# Reading an antibody interface through its side chains

The starting design is an antibody Fv, made of heavy-chain (HC) and light-chain (LC) variable domains, modelled against a thioredoxin domain-containing protein from Acidobacteriota.

Target: MRFLATTVILLGLAIHAFAGENLKLNPRLDYTSDSEDGPLITGDKMEAGAVAGKPAYIILYQEGCYNSKRQARRTVSLYEKYKGQVQFVVIDLDRYLSPAQQGLRKKYFHGIIPHVVVVDKSGAALYDADGEVDESIISGLLDKALQ

Starting design: VH: QVQLVQSGAEVKKPGSSVKVSCKASGGNTKYLRIGWVRQAPGQGLEWVGSVKLSTGVTNYARKFQGRVTITADKSSNIAYMELTSLRFEDTAVYYCARVKLVSKGGGASRISYAMDVWGQGTTVTVSS VL: QSALTQPPSASGSPGQSVTISCTGTYNGNIKLGGVSWYQQHAGKVPKLMIFEDSERASGVPDRFSGSKSGNTASLTVSGLQAEDEADYYCSSYVYDIDTIVFGGGTKLTVL

Numbering runs sequentially along each chain. Binder residues carry HC or LC, and all others belong to the target.

CDR-H3 lies along the target's loops, making backbone hydrogen bonds with Gly111, Ile113 and Glu132. HC Arg33 and HC Lys52 form salt bridges with Asp94, and the lysine also reaches Glu63. The structures and binding effects described here may be plausible, but all are computed rather than measured.

## 1. HC A108T

HC Ala108, in CDR-H3, only grazes Asn67, Ile112, Ile113 and Gly131. Is HC A108T an upgrade?

No, it is a predicted downgrade. The candidate has no reliably modelled pose, so its contacts cannot be read. Threonine's branched side chain may be awkward where the loop runs so close to the target. The starting design remains the current lead.

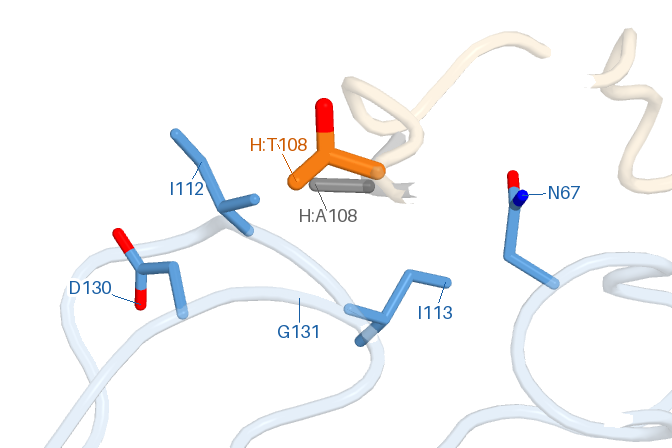
HC A108T, with the old side chain in gray, the new one in orange, and target Asn67, Ile112, Ile113 and Gly131 in blue. Here and below, any dashes link polar atoms that lie close in one sampled model; only those that persist from model to model count as bonds in the text.

## 2. LC Y95I

LC Tyr95, in CDR-L3, rests against His110 and Gly111. Is LC Y95I predicted to strengthen or weaken binding?

Neither; predicted binding stays about the same. Isoleucine covers the same residues, while its backbone and LC Tyr93 gain hydrogen bonds to Arg105. The packing apparently does not require an aromatic ring, but the replacement is not kept.

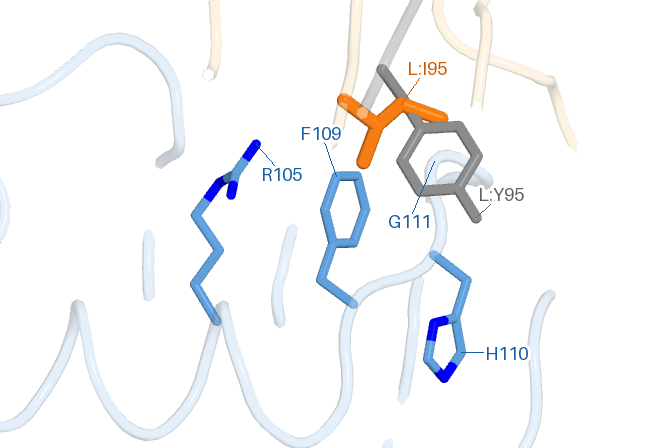
LC Y95I beside target Arg105, Phe109, His110 and Gly111.

## 3. HC A108S/LC Y95V

This candidate changes the lightly touching HC Ala108 along with LC Tyr95, which sits on His110 and Gly111. What does HC A108S/LC Y95V do to binding?

It leaves predicted binding essentially unchanged. Serine and valine keep their predecessors' contacts, and Arg105 gains a hydrogen bond from LC Tyr93 and packing from LC Asp98. Both seem adequate stand-ins, and the current lead stays.

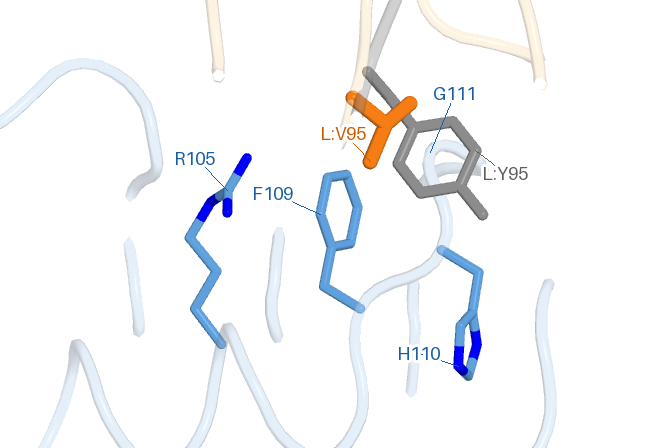
LC Y95V near target Arg105, Phe109, His110 and Gly111.

## 4. HC G107R/Y113F

In CDR-H3, HC Gly107 pairs backbone to backbone with Glu132, and HC Tyr113 hydrogen-bonds to Gln62. Does HC G107R/Y113F raise, lower or preserve binding?

It raises predicted binding, and this candidate becomes the current lead. HC Arg107 keeps the backbone pairing, adds packing and hydrogen bonding with Glu132, and forms a salt bridge with Asp134. HC Phe113, lacking the hydroxyl, merely brushes Gln62, while HC Leu101 gains contact with Ile113.

Reaching the acidic loop plausibly outweighs repulsion from nearby Arg74, though the effects of the two replacements cannot be separated here.

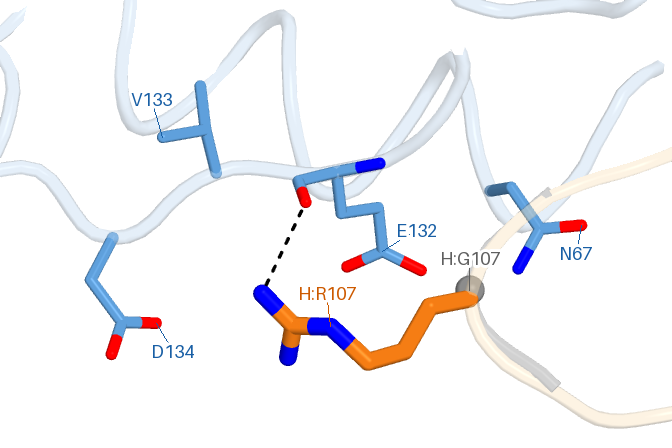
HC G107R with target Asn67, Glu132, Val133 and Asp134.

## 5. HC R107P

HC Arg107 now lies against Glu132 and pairs with Asp134. Is HC R107P something you would regret ordering?

Probably; predicted binding gets worse. Proline retains a backbone hydrogen bond with Glu132 but loses the packing and salt bridge. This suggests that arginine's side chain contributes, although proline's rigidity could also cost something. Arginine stays.

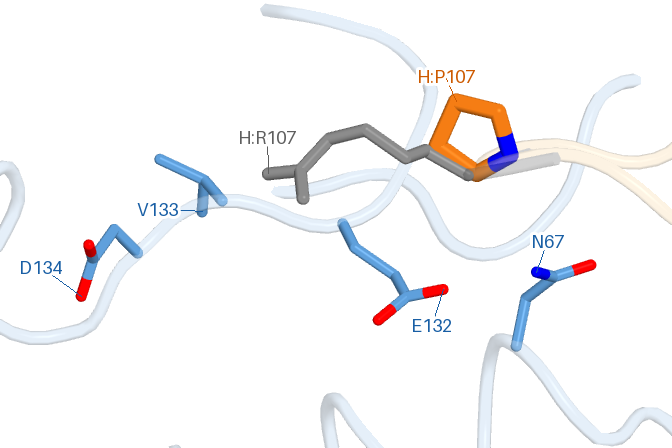
HC R107P with target Asn67, Glu132, Val133 and Asp134.

## 6. HC A108S

HC Ala108 still skims Asn67, Ile112, Ile113 and Gly131. Does HC A108S, on its own, outperform the current lead?

No, predicted performance is on par, and alanine is retained. Serine makes the same faint contacts. Set beside threonine's result, this suggests that the position accepts a hydroxyl but has little room for branching.

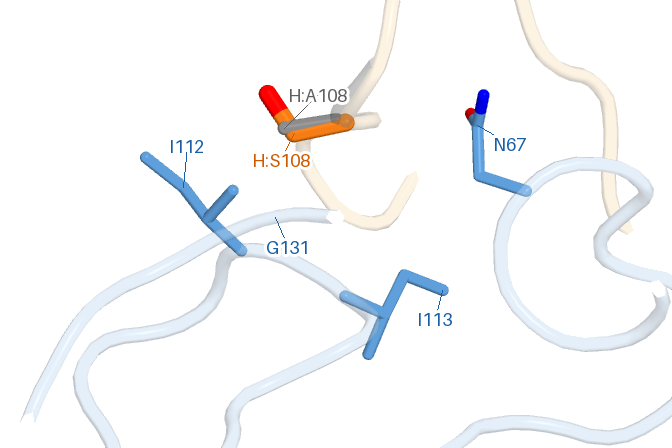
HC A108S among target Asn67, Ile112, Ile113 and Gly131.

## 7. HC L101R

HC Leu101, in CDR-H3, nestles against Gln62, Gly64, Cys65 and Ile113. Is HC L101R an upgrade?

No, it is modelled as a downgrade and is dropped. Arginine keeps Gln62 and Cys65 but loses Gly64 and Ile113. Elsewhere, HC Gly56 loses its hydrogen bond to Tyr96, while LC Tyr93 gains one to Arg105. A compact hydrophobic side chain probably fits this patch better than a long, charged one.

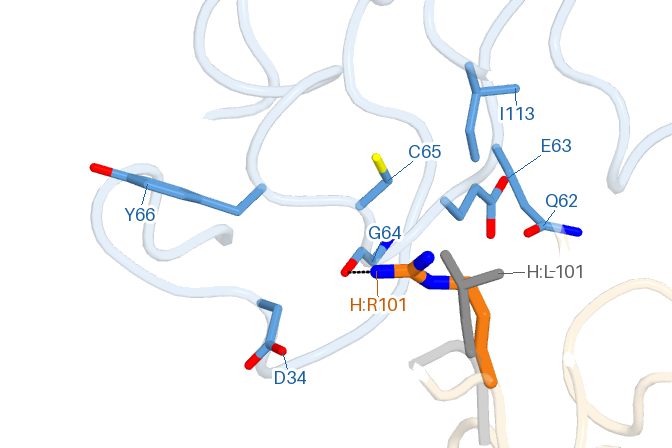
HC L101R facing target Gln62, Gly64, Cys65 and Ile113.

## 8. HC Y31D/G56D

HC Tyr31, in CDR-H1, leans on Asp37 and Gly38, and the backbone of HC Gly56, in CDR-H2, hydrogen-bonds to Tyr96. Should HC Y31D/G56D strengthen or weaken binding?

It is predicted to weaken it, so neither replacement is kept. HC Asp31 touches only Asp37, HC Asp56 has no lasting contact, and HC Leu101 slips off Ile113. New contacts, including a salt bridge from HC Lys52 to Asp37, do not compensate. Adding negative charge near an acidic surface is a likely problem, but either replacement could be responsible.

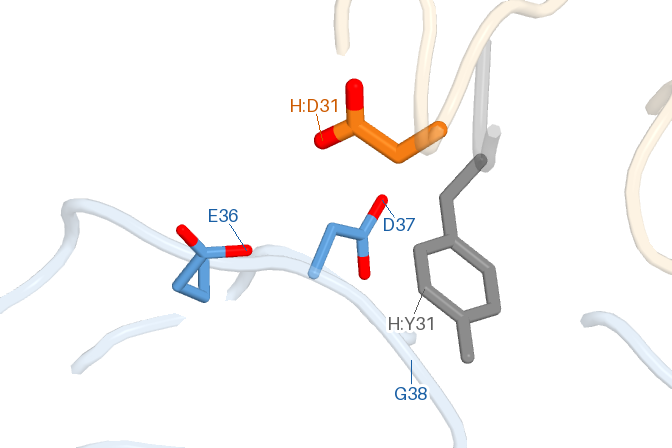
HC Y31D beside target Glu36, Asp37 and Gly38.

## 9. HC Y31T/L101Y

HC Tyr31 covers Asp37 and Gly38, while HC Leu101 occupies the patch around Cys65. What does HC Y31T/L101Y do to binding?

It severely impairs predicted binding, and no dependable pose emerges. Threonine may cover too little surface and tyrosine may crowd the leucine's site, but there are no contacts to confirm either idea. The current lead stands.

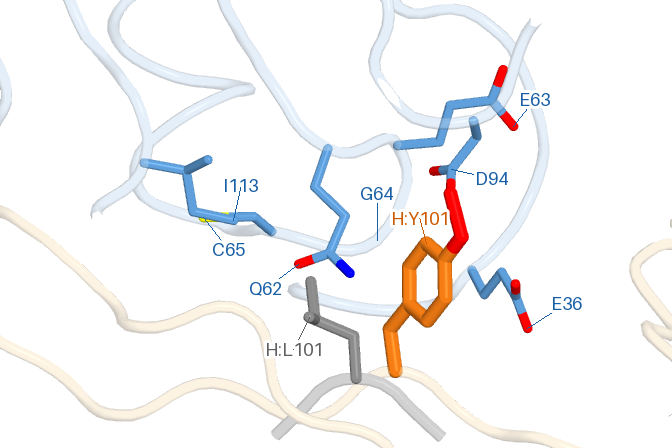
HC L101Y near target Gln62, Glu63, Gly64, Cys65 and Ile113.

## 10. HC L32M

HC Leu32 belongs to CDR-H1 but makes no consistent contact with the target. Does HC L32M raise, lower or preserve binding?

It roughly preserves predicted binding. Methionine also stays clear of the target, and HC Leu101 loses contact with Ile113 at no evident cost. One hydrophobic residue probably substitutes for another within the antibody. Leucine remains.

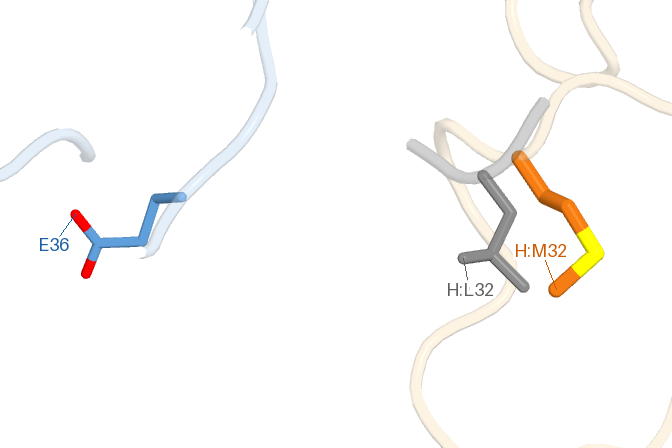
HC L32M with target Glu36.

## 11. HC G56L

HC Gly56 meets Tyr96 through a backbone hydrogen bond. Would you regret ordering HC G56L?

Not really; computed binding is about the same. Leucine loses that bond and finds no stable contact of its own, which suggests the bond is dispensable. The current lead is unchanged.

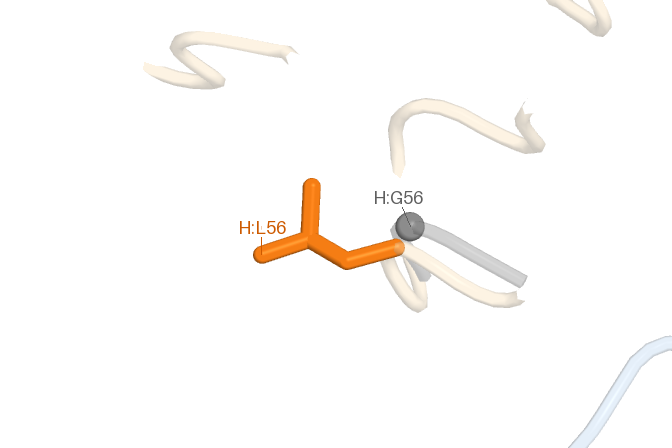
HC G56L, with no target residue close enough to be drawn.

## 12. HC L32R/V99A

Neither HC Leu32 nor HC Val99, at the base of CDR-H3, steadily touches the target. Does HC L32R/V99A outperform the current lead?

No, it is predicted to underperform by a wide margin and is discarded. The new residues also stay off the target, yet HC Gly56 and HC Val57 both lose Tyr96, while HC Ser109 gains a backbone hydrogen bond to Asn67. These shifts hardly explain so large a drop. Introducing a charge and removing hydrophobic bulk may disturb the packing that supports the loops.

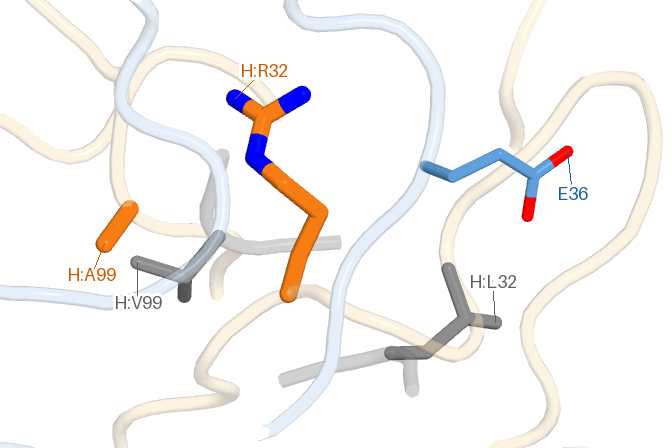
HC L32R/V99A with target Glu36.

## 13. LC D98N

LC Asp98, in CDR-L3, makes only glancing contact with Arg105. Is LC D98N an upgrade?

Yes, it is a predicted upgrade, and it joins the current lead. Asparagine has no persistent target contact, though HC Ile111 now packs against Gly111. The contacts offer little explanation. Removing a negative charge might help the loops settle or suit the target's acidic patches.

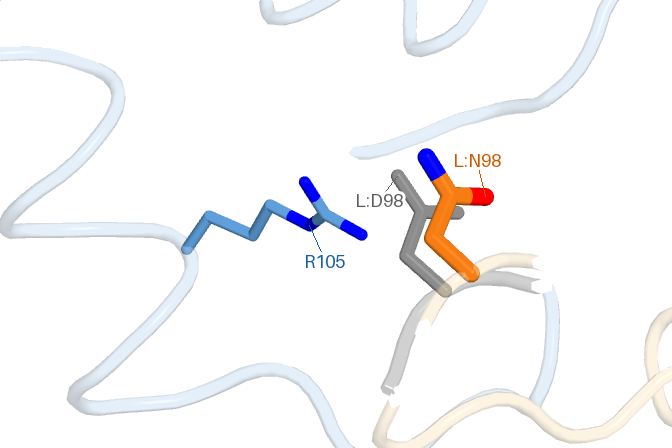
LC D98N near target Arg105.

## 14. HC L101R/A108S

HC Leu101 sits against Gln62, Gly64, Cys65 and Ile113, while HC Ala108 just brushes the target. Is HC L101R/A108S expected to strengthen or weaken binding?

It is expected to weaken it greatly, and the current lead holds. Arginine again gives up Gly64 and Ile113, while serine keeps alanine's light contacts. HC Ile111 loses its packing against Gly111, and HC Tyr31 trades Pro39 for Glu36. The earlier single replacements point to arginine as the likelier cause, without explaining why this loss is larger.

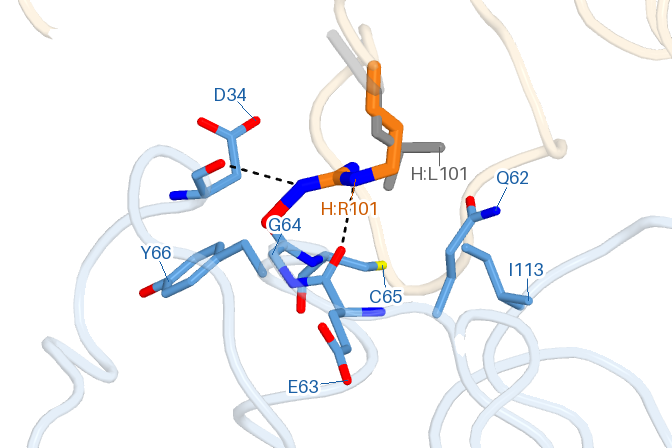
HC L101R beside target Gln62, Gly64, Cys65 and Ile113.

## 15. HC Y31I/LC Y95L

In the current lead, HC Tyr31 spans Asp37, Gly38 and Pro39. LC Tyr95 covers Phe109, His110 and Gly111 and hydrogen-bonds to the Phe109 backbone. What does HC Y31I/LC Y95L do to binding?

It impairs predicted binding and is set aside. HC Ile31 shifts to Glu36 and Asp37, and LC Leu95 keeps the packing but loses the hydrogen bond. CDR-H2 also sheds contacts with Asp94 and Tyr96, although HC Lys52 gains a salt bridge to Asp37. Since LC position 95 accepted aliphatic residues earlier, suspicion falls more on HC Y31I, but it is never tested alone.

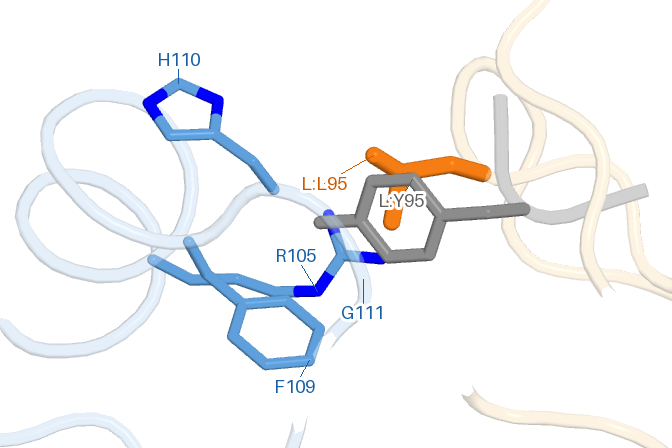
LC Y95L with target Arg105, Phe109, His110 and Gly111.

## What this target wants

The best design carries HC G107R/Y113F and LC D98N. Its predicted binding is far better than the starting design's, and its interface is modelled with moderate confidence.

Final design: VH: QVQLVQSGAEVKKPGSSVKVSCKASGGNTKYLRIGWVRQAPGQGLEWVGSVKLSTGVTNYARKFQGRVTITADKSSNIAYMELTSLRFEDTAVYYCARVKLVSKGGRASRISFAMDVWGQGTTVTVSS VL: QSALTQPPSASGSPGQSVTISCTGTYNGNIKLGGVSWYQQHAGKVPKLMIFEDSERASGVPDRFSGSKSGNTASLTVSGLQAEDEADYYCSSYVYDINTIVFGGGTKLTVL

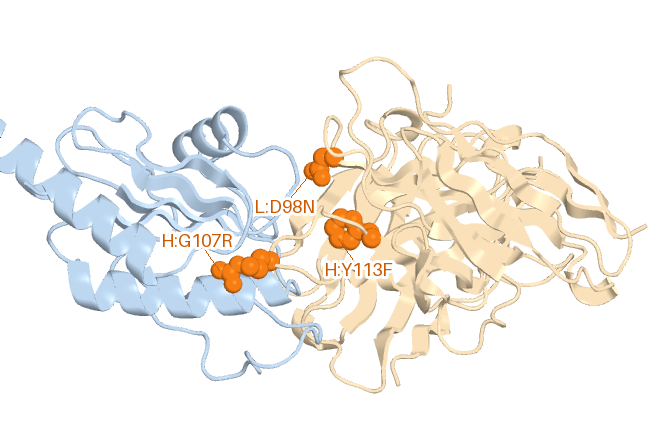
The final complex, with the target in pale blue, the binder in pale orange, and side chains that differ from the start as orange spheres.

The predictions favor a CDR-H3 that pairs its backbone with the target's, through HC Arg107, HC Ser109 and HC Ile111. Along that loop they favor a long, positive side chain at HC 107 to reach Asp134, a small, unbranched one at HC 108, and a compact hydrophobic one such as leucine at HC 101.

Around this core, HC Arg33 and HC Lys52 complement the acidic patch at Glu63 and Asp94, though neither is varied here. Tyrosine looks safest at HC 31, with the caveat that it is only ever replaced alongside another residue. LC 95 appears to accept several hydrophobic shapes, and neutral asparagine is favored over aspartate at LC 98.

The predictions discourage arginine at HC 101, proline at HC 107 and threonine at HC 108. More tentatively, they argue against adding acidic residues to CDR-H1 and CDR-H2, and against disrupting the hydrophobic residues at HC 32 and HC 99, one or both of which seem to matter without touching the target.